A nanobody against a helical surface of FliS

A helical surface that mixes hydrocarbon side chains with charged ones poses a chemical problem: a binder has to shield the former from water without burying the latter unpaired. The surface studied here belonged to the flagellar secretion chaperone FliS of Litorivicinus lipolyticus, and the binder was a nanobody. Every structure and every effect on binding described below was predicted by computation, not measured.

The target sequence was: MTQTNDSGVAHVTGTLAAKAYSNVNVSSQSGASKSRLILMLLDGALARMGAGEAAIQRKDFEAKATNLTRAMDITLALKASLDMESGGKLARNLKNVYDFVERTLLLVIARNDLEKLAQCRLHLNTIREGWVTVVDSELNPG

The starting nanobody was: QVQLVETGGGLVQPGGSLRLSCTASGFDFSLSAMTWYRQAPGKQRELVAVISPSGFITNYTDSVRGRFTISRDNTKNMVYLQMNSLKPEDTAVYYCNVQETPSWGQGTQVTVSS

Residues were numbered sequentially along each chain, not by an antibody scheme. In the starting model, the nanobody's CDR2 loop placed V50 and S52 against target L106, and I57 against target M72, E102, R103 and L106. Binder N59 hydrogen-bonded to the backbone of target R103 and lay against L107. Framework residue L47 met target R111, and Q99 in CDR3 met target I109 and A110. Each trial was made on the running best and compared with it.

The first trial examined E100→P in CDR3, and the predicted result was a large gain in binding. The glutamate had only grazed target A65, whereas the proline packed against target F61 and E62, although binder Q99 lost its contact with I109. Proline offers a compact nonpolar ring and restricts the backbone, which may have held the loop against this helix. It also removed a negative charge near the acidic E62. The mutation was carried forward.

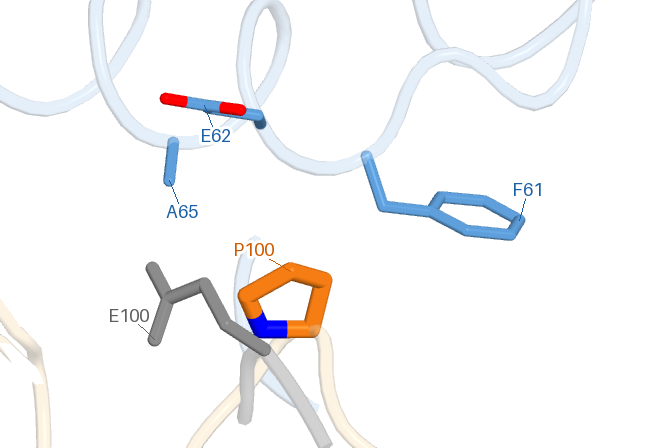
E100→P is shown with target F61, E62 and A65, with the old side chain gray, the new one orange and the target's residues blue. Each close-up shows one of several predicted models, with close polar atoms joined by dashes; the description keeps to bonds found in a majority of the models.

N59→M in CDR2 was expected to weaken the complex severely. The asparagine had hydrogen-bonded to the backbone of target R103 while packing against R103 and L107. The methionine variant could not be placed on the target with confidence. A methionine side chain has no amide, so loss of the hydrogen bond was a plausible cause.

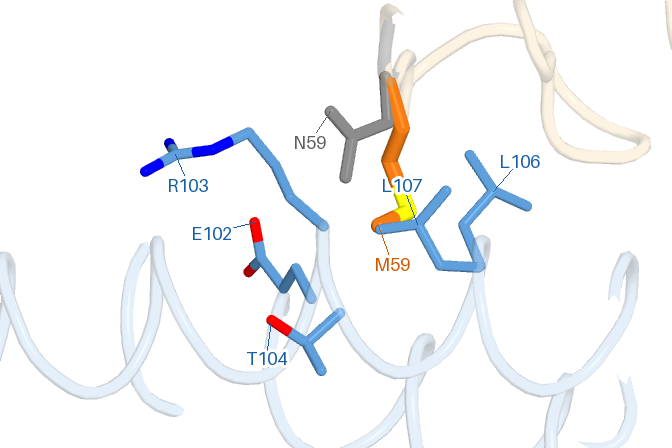
N59→M, laid onto the earlier design's pose, is shown with target E102, R103, T104, L106 and L107.

Our model estimated that S52→T, also in CDR2, greatly diminished binding. The serine had made only light contact with target M72 and L106, and the variant had no reliable bound arrangement. Threonine keeps the hydroxyl and adds a methyl group, which suggested that even a little extra bulk was hard to accommodate.

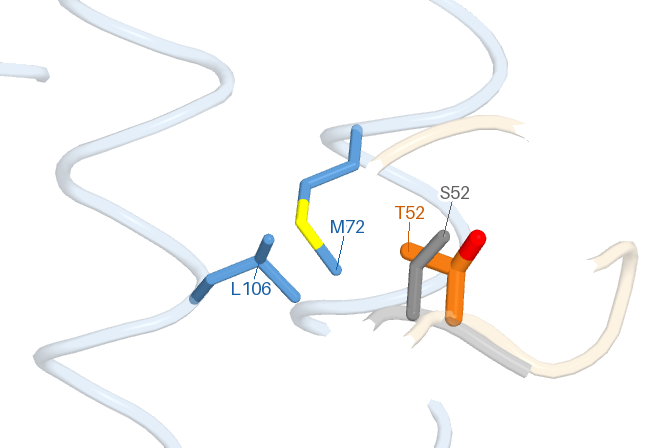
S52→T is shown with target M72 and L106.

With S52→D, predicted binding fell sharply. The serine's light contact with target M72 and L106 again gave way to an uncertain placement. Aspartate is larger than serine, and these nonpolar neighbours could offer little compensation for stripping water from its charge.

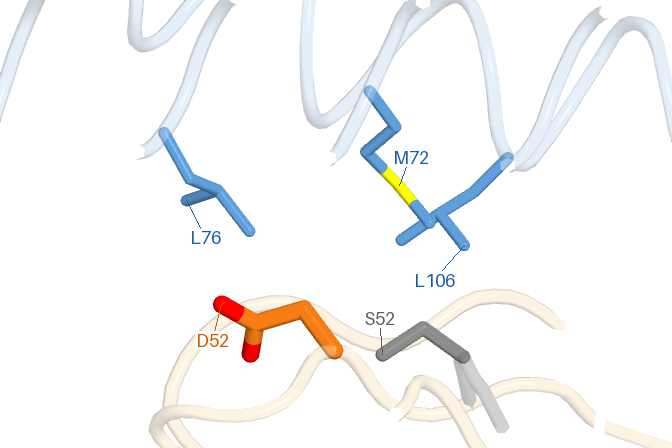
S52→D is shown with target M72, L76 and L106.

P53→L and F56→Q, made together in CDR2, probably left the binder holding the target far less tightly. The proline had rested on target T69, while the phenylalanine had no consistent target contact. No dependable complex emerged. Either residue might have supported the shape of the loop, and their effects could not be separated.

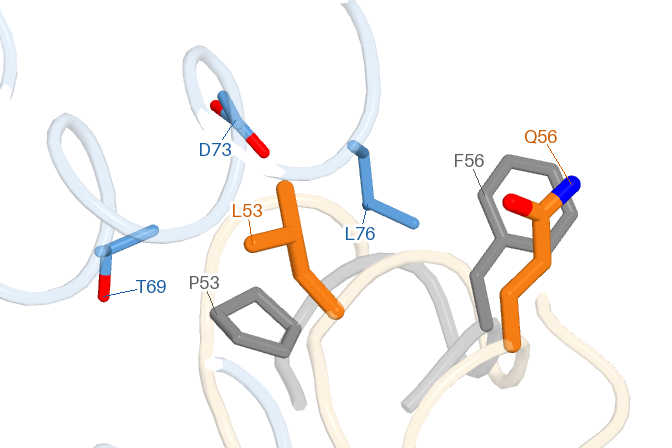
P53→L and F56→Q are shown with target T69, D73 and L76.

For I57→G in CDR2, the computed result was a large loss relative to the running best. The isoleucine had spanned target M72, E102, R103 and L106, and without it the model found no convincing fit. Nonpolar side chains can pack on the hydrocarbon stems of glutamate and arginine as well as on methionine and leucine. Glycine gave up that packing and may also have loosened the loop.

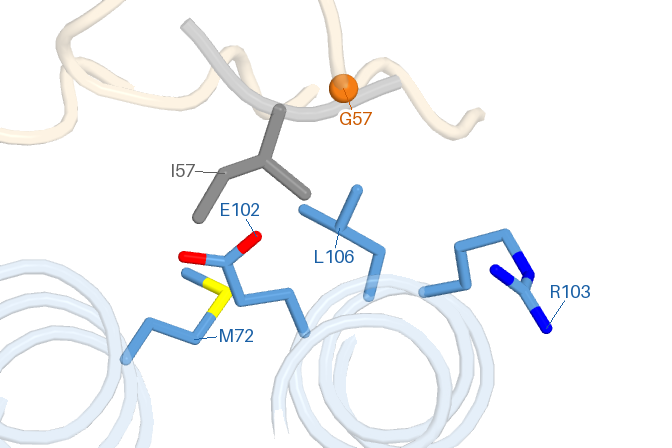
I57→G is shown with target M72, E102, R103 and L106.

S52→K was expected to destabilize the complex greatly. Replacing the small serine beside target M72 and L106 with a long, positive side chain left the binder's position unresolved. Since neutral, negative and positive replacements had all fared badly, size seemed a likelier common cause than charge.

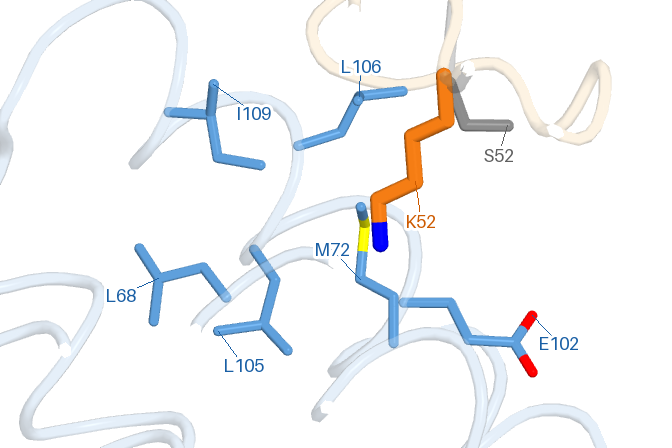
S52→K, laid onto the earlier design's pose, is shown with target L68, M72, E102, L105, L106 and I109.

The model estimated that A33→L in CDR1, together with V50→I in CDR2, boosted binding. The alanine had only brushed target L106 and I109, whereas the leucine packed against I109. At position 50, isoleucine kept the valine's contact with L106 but not that with A110. Binder N59 also gained contact with L106, and Q99 regained I109. The larger aliphatic side chains may have covered this nonpolar patch more fully, although neither could be credited alone. Both were carried forward.

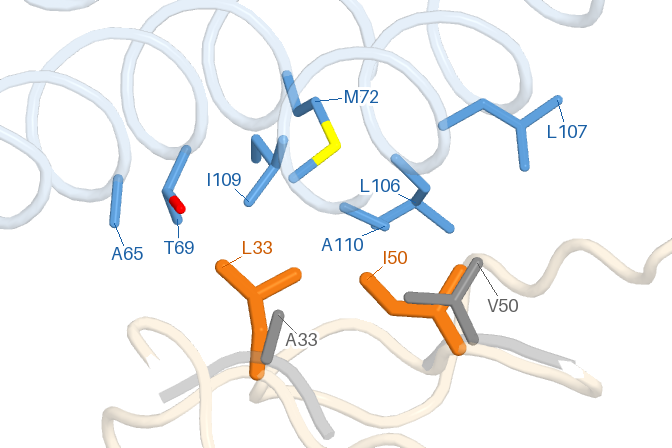
A33→L and V50→I are shown with target A65, T69, M72, L106, L107, I109 and A110.

When P100→I was applied, the modelled interaction weakened greatly. The proline's packing against target F61 and E62 disappeared, and the isoleucine found no lasting contact of its own. Binder I57 also lost contact with target R103. Nonpolar character alone was apparently not enough at position 100.

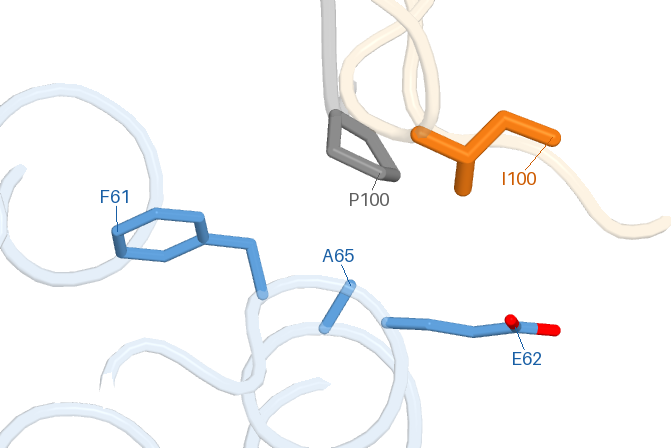
P100→I is shown with target F61, E62 and A65.

S52→M with T58→Y, both in CDR2, probably made binding much weaker. The serine had been in light contact with target L106, and the threonine with R103 and L106. The variant had no trustworthy placement. Crowding at position 52 would agree with the earlier trials, so the tyrosine's own effect remained unknown.

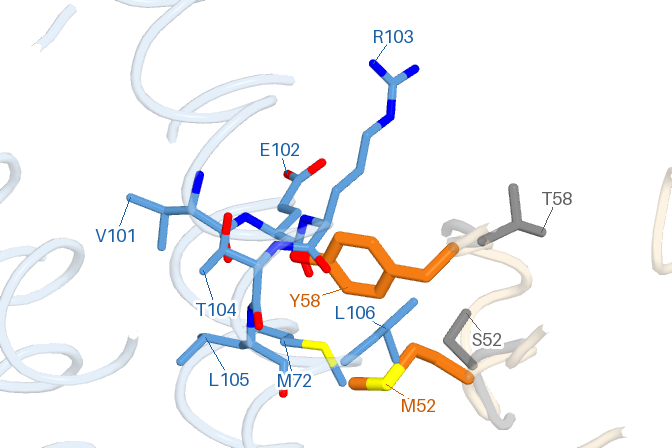
S52→M and T58→Y, laid onto the earlier design's pose, are shown with target M72, V101, E102, R103, T104, L105 and L106.

Binding was next examined for N59→H, and the prediction was a large loss. The asparagine had combined its hydrogen bond to the target R103 backbone with packing on R103, L106 and L107, while the histidine variant settled into no clear arrangement. Histidine can donate a hydrogen bond too, so the site appeared to require the particular size and geometry of asparagine.

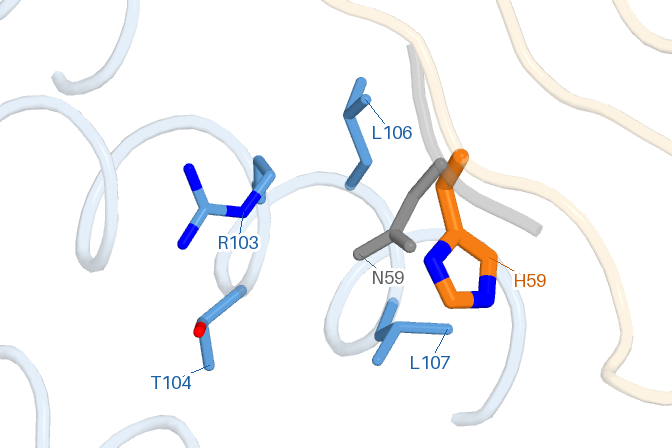
N59→H is shown with target R103, T104, L106 and L107.

P100→A was expected to weaken the complex considerably. The alanine packed against target I109 in place of the proline's partners, F61 and E62. A small side chain thus did not reproduce the proline's contacts, perhaps because the loop had lost the constraint of the ring.

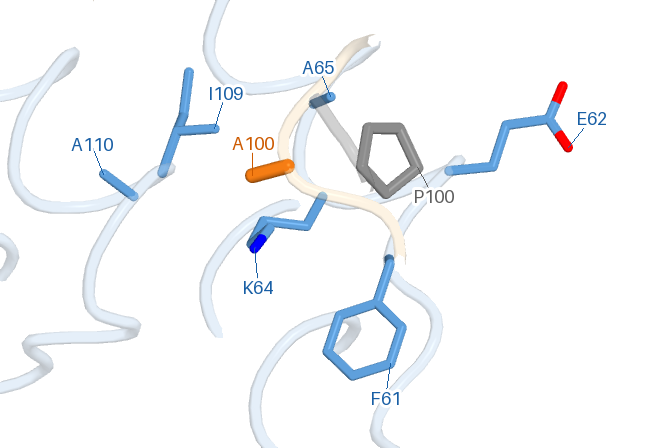
P100→A is shown with target F61, E62, K64, A65, I109 and A110.

By the model's estimate, P100→W reduced binding steeply. The tryptophan kept contact with target E62 but lost F61, despite its broad aromatic surface. Of the residues tried here, only proline packed against both, which pointed to shape and backbone geometry more than to size.

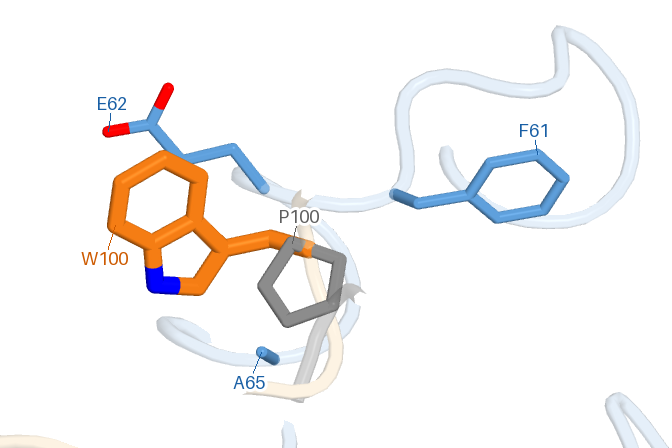
P100→W is shown with target F61, E62 and A65.

With T58→S, the predicted association with the target strengthened. Threonine and serine both made only marginal contact with target R103 and L106, so the contacts did not explain the gain. Removing a methyl group between binder I57 and N59 might have let these neighbours settle more favorably, but this was conjecture. The mutation was carried forward.

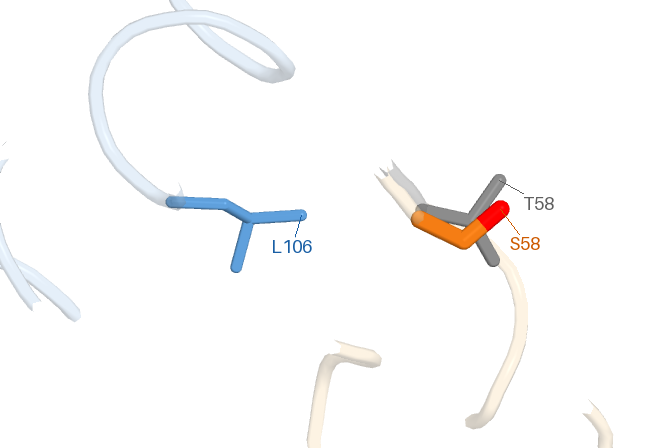
T58→S is shown with target L106.

I50→L combined with P100→I probably left the binder much more loosely attached. The original residues had packed against target L106 and against F61 and E62, respectively, and the variant could not be positioned reliably. P100→I had already been strongly unfavorable alone, so this trial said little about leucine at position 50.

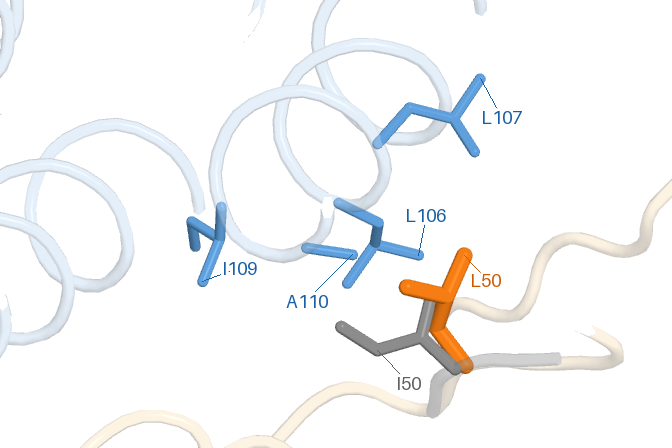
I50→L is shown with target L106, L107, I109 and A110.

For I57→F, the computed outcome was a large loss against the running best. The isoleucine had packed against target E102, R103 and L106. The phenylalanine kept E102 and L106 and reached M72 and L76, but lost R103. Reaching further across the target did not help, possibly because the flat ring fitted less well beside R103, whose backbone held binder N59.

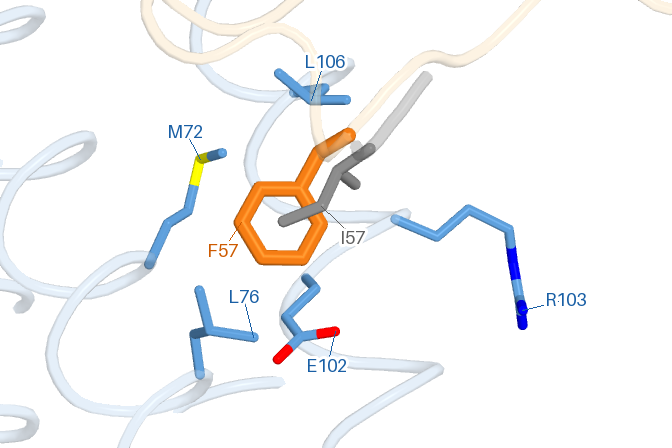
I57→F is shown with target M72, L76, E102, R103 and L106.

I50→F was expected to undermine the complex severely. The isoleucine had lain against target L106, and no credible bound structure was obtained with phenylalanine. Both valine and isoleucine had been accommodated here, so the rigid aromatic ring was probably too bulky for the space.

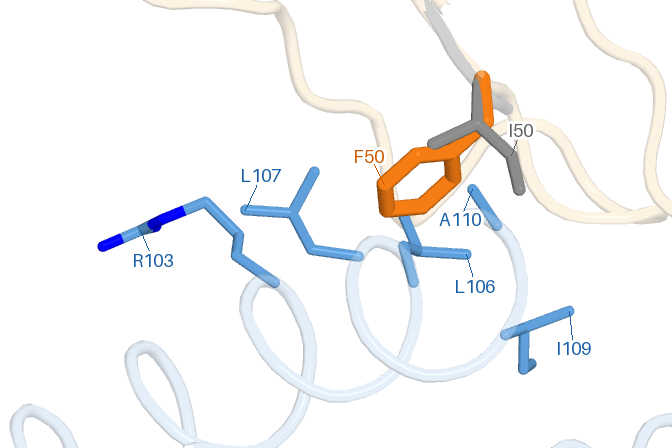
I50→F, laid onto the earlier design's pose, is shown with target R103, L106, L107, I109 and A110.

The model estimated that I57→R with N59→Q greatly diminished binding. The arginine formed a salt bridge with target E102, but came close to the like charge of K79 and lost the isoleucine's packing on R103 and L106. The glutamine, one methylene longer than asparagine, still packed against target R103, L106 and L107 but lacked the backbone hydrogen bond. The salt bridge apparently did not offset these changes, and the loss could not be apportioned between the mutations.

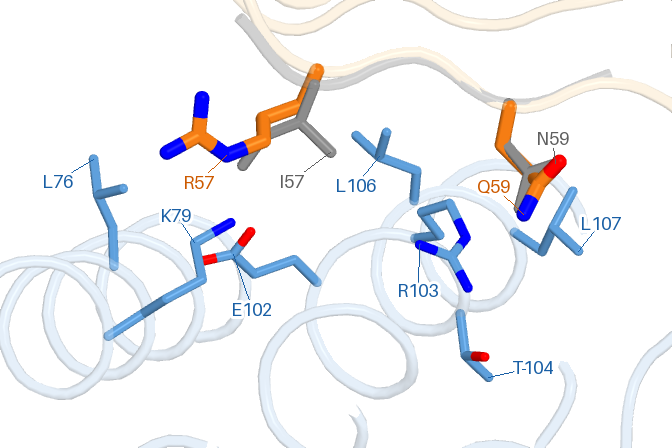
I57→R and N59→Q are shown with target L76, K79, E102, R103, T104, L106 and L107.

The best design overall carried A33→L, V50→I, T58→S and E100→P. It was predicted to bind far better than the starting nanobody, although its modelled interface was only moderately certain.

Its sequence was: QVQLVETGGGLVQPGGSLRLSCTASGFDFSLSLMTWYRQAPGKQRELVAIISPSGFISNYTDSVRGRFTISRDNTKNMVYLQMNSLKPEDTAVYYCNVQPTPSWGQGTQVTVSS

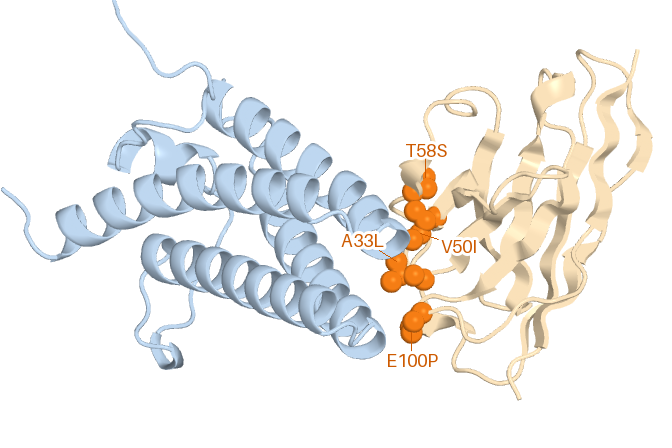
The whole final complex is shown with the target pale blue, the binder pale orange and the side chains that differ from the start as orange spheres.

Taken together, the predictions favored closely fitted aliphatic side chains on the target's nonpolar patch. Binder I50 and I57 covered target L106, with I57 extending to E102 and R103, while binder L33 and Q99 met target I109. Asparagine was preferred at position 59, where it hydrogen-bonded to the target R103 backbone, and proline at position 100, against target F61 and E62. Small serines were favored at positions 52 and 58. The framework also took part, with L47 on target A110 and T61 hydrogen-bonded to target R111, although neither was varied.

The predictions argued against anything larger than serine at position 52, aromatic rings at 50 or 57, glycine at 57, and replacing N59 or P100. Arginine at 57 and changes to P53 and F56 were disfavored only in combinations. In these models, FliS rewarded exact shape and a well-placed backbone hydrogen bond more than added bulk or charge.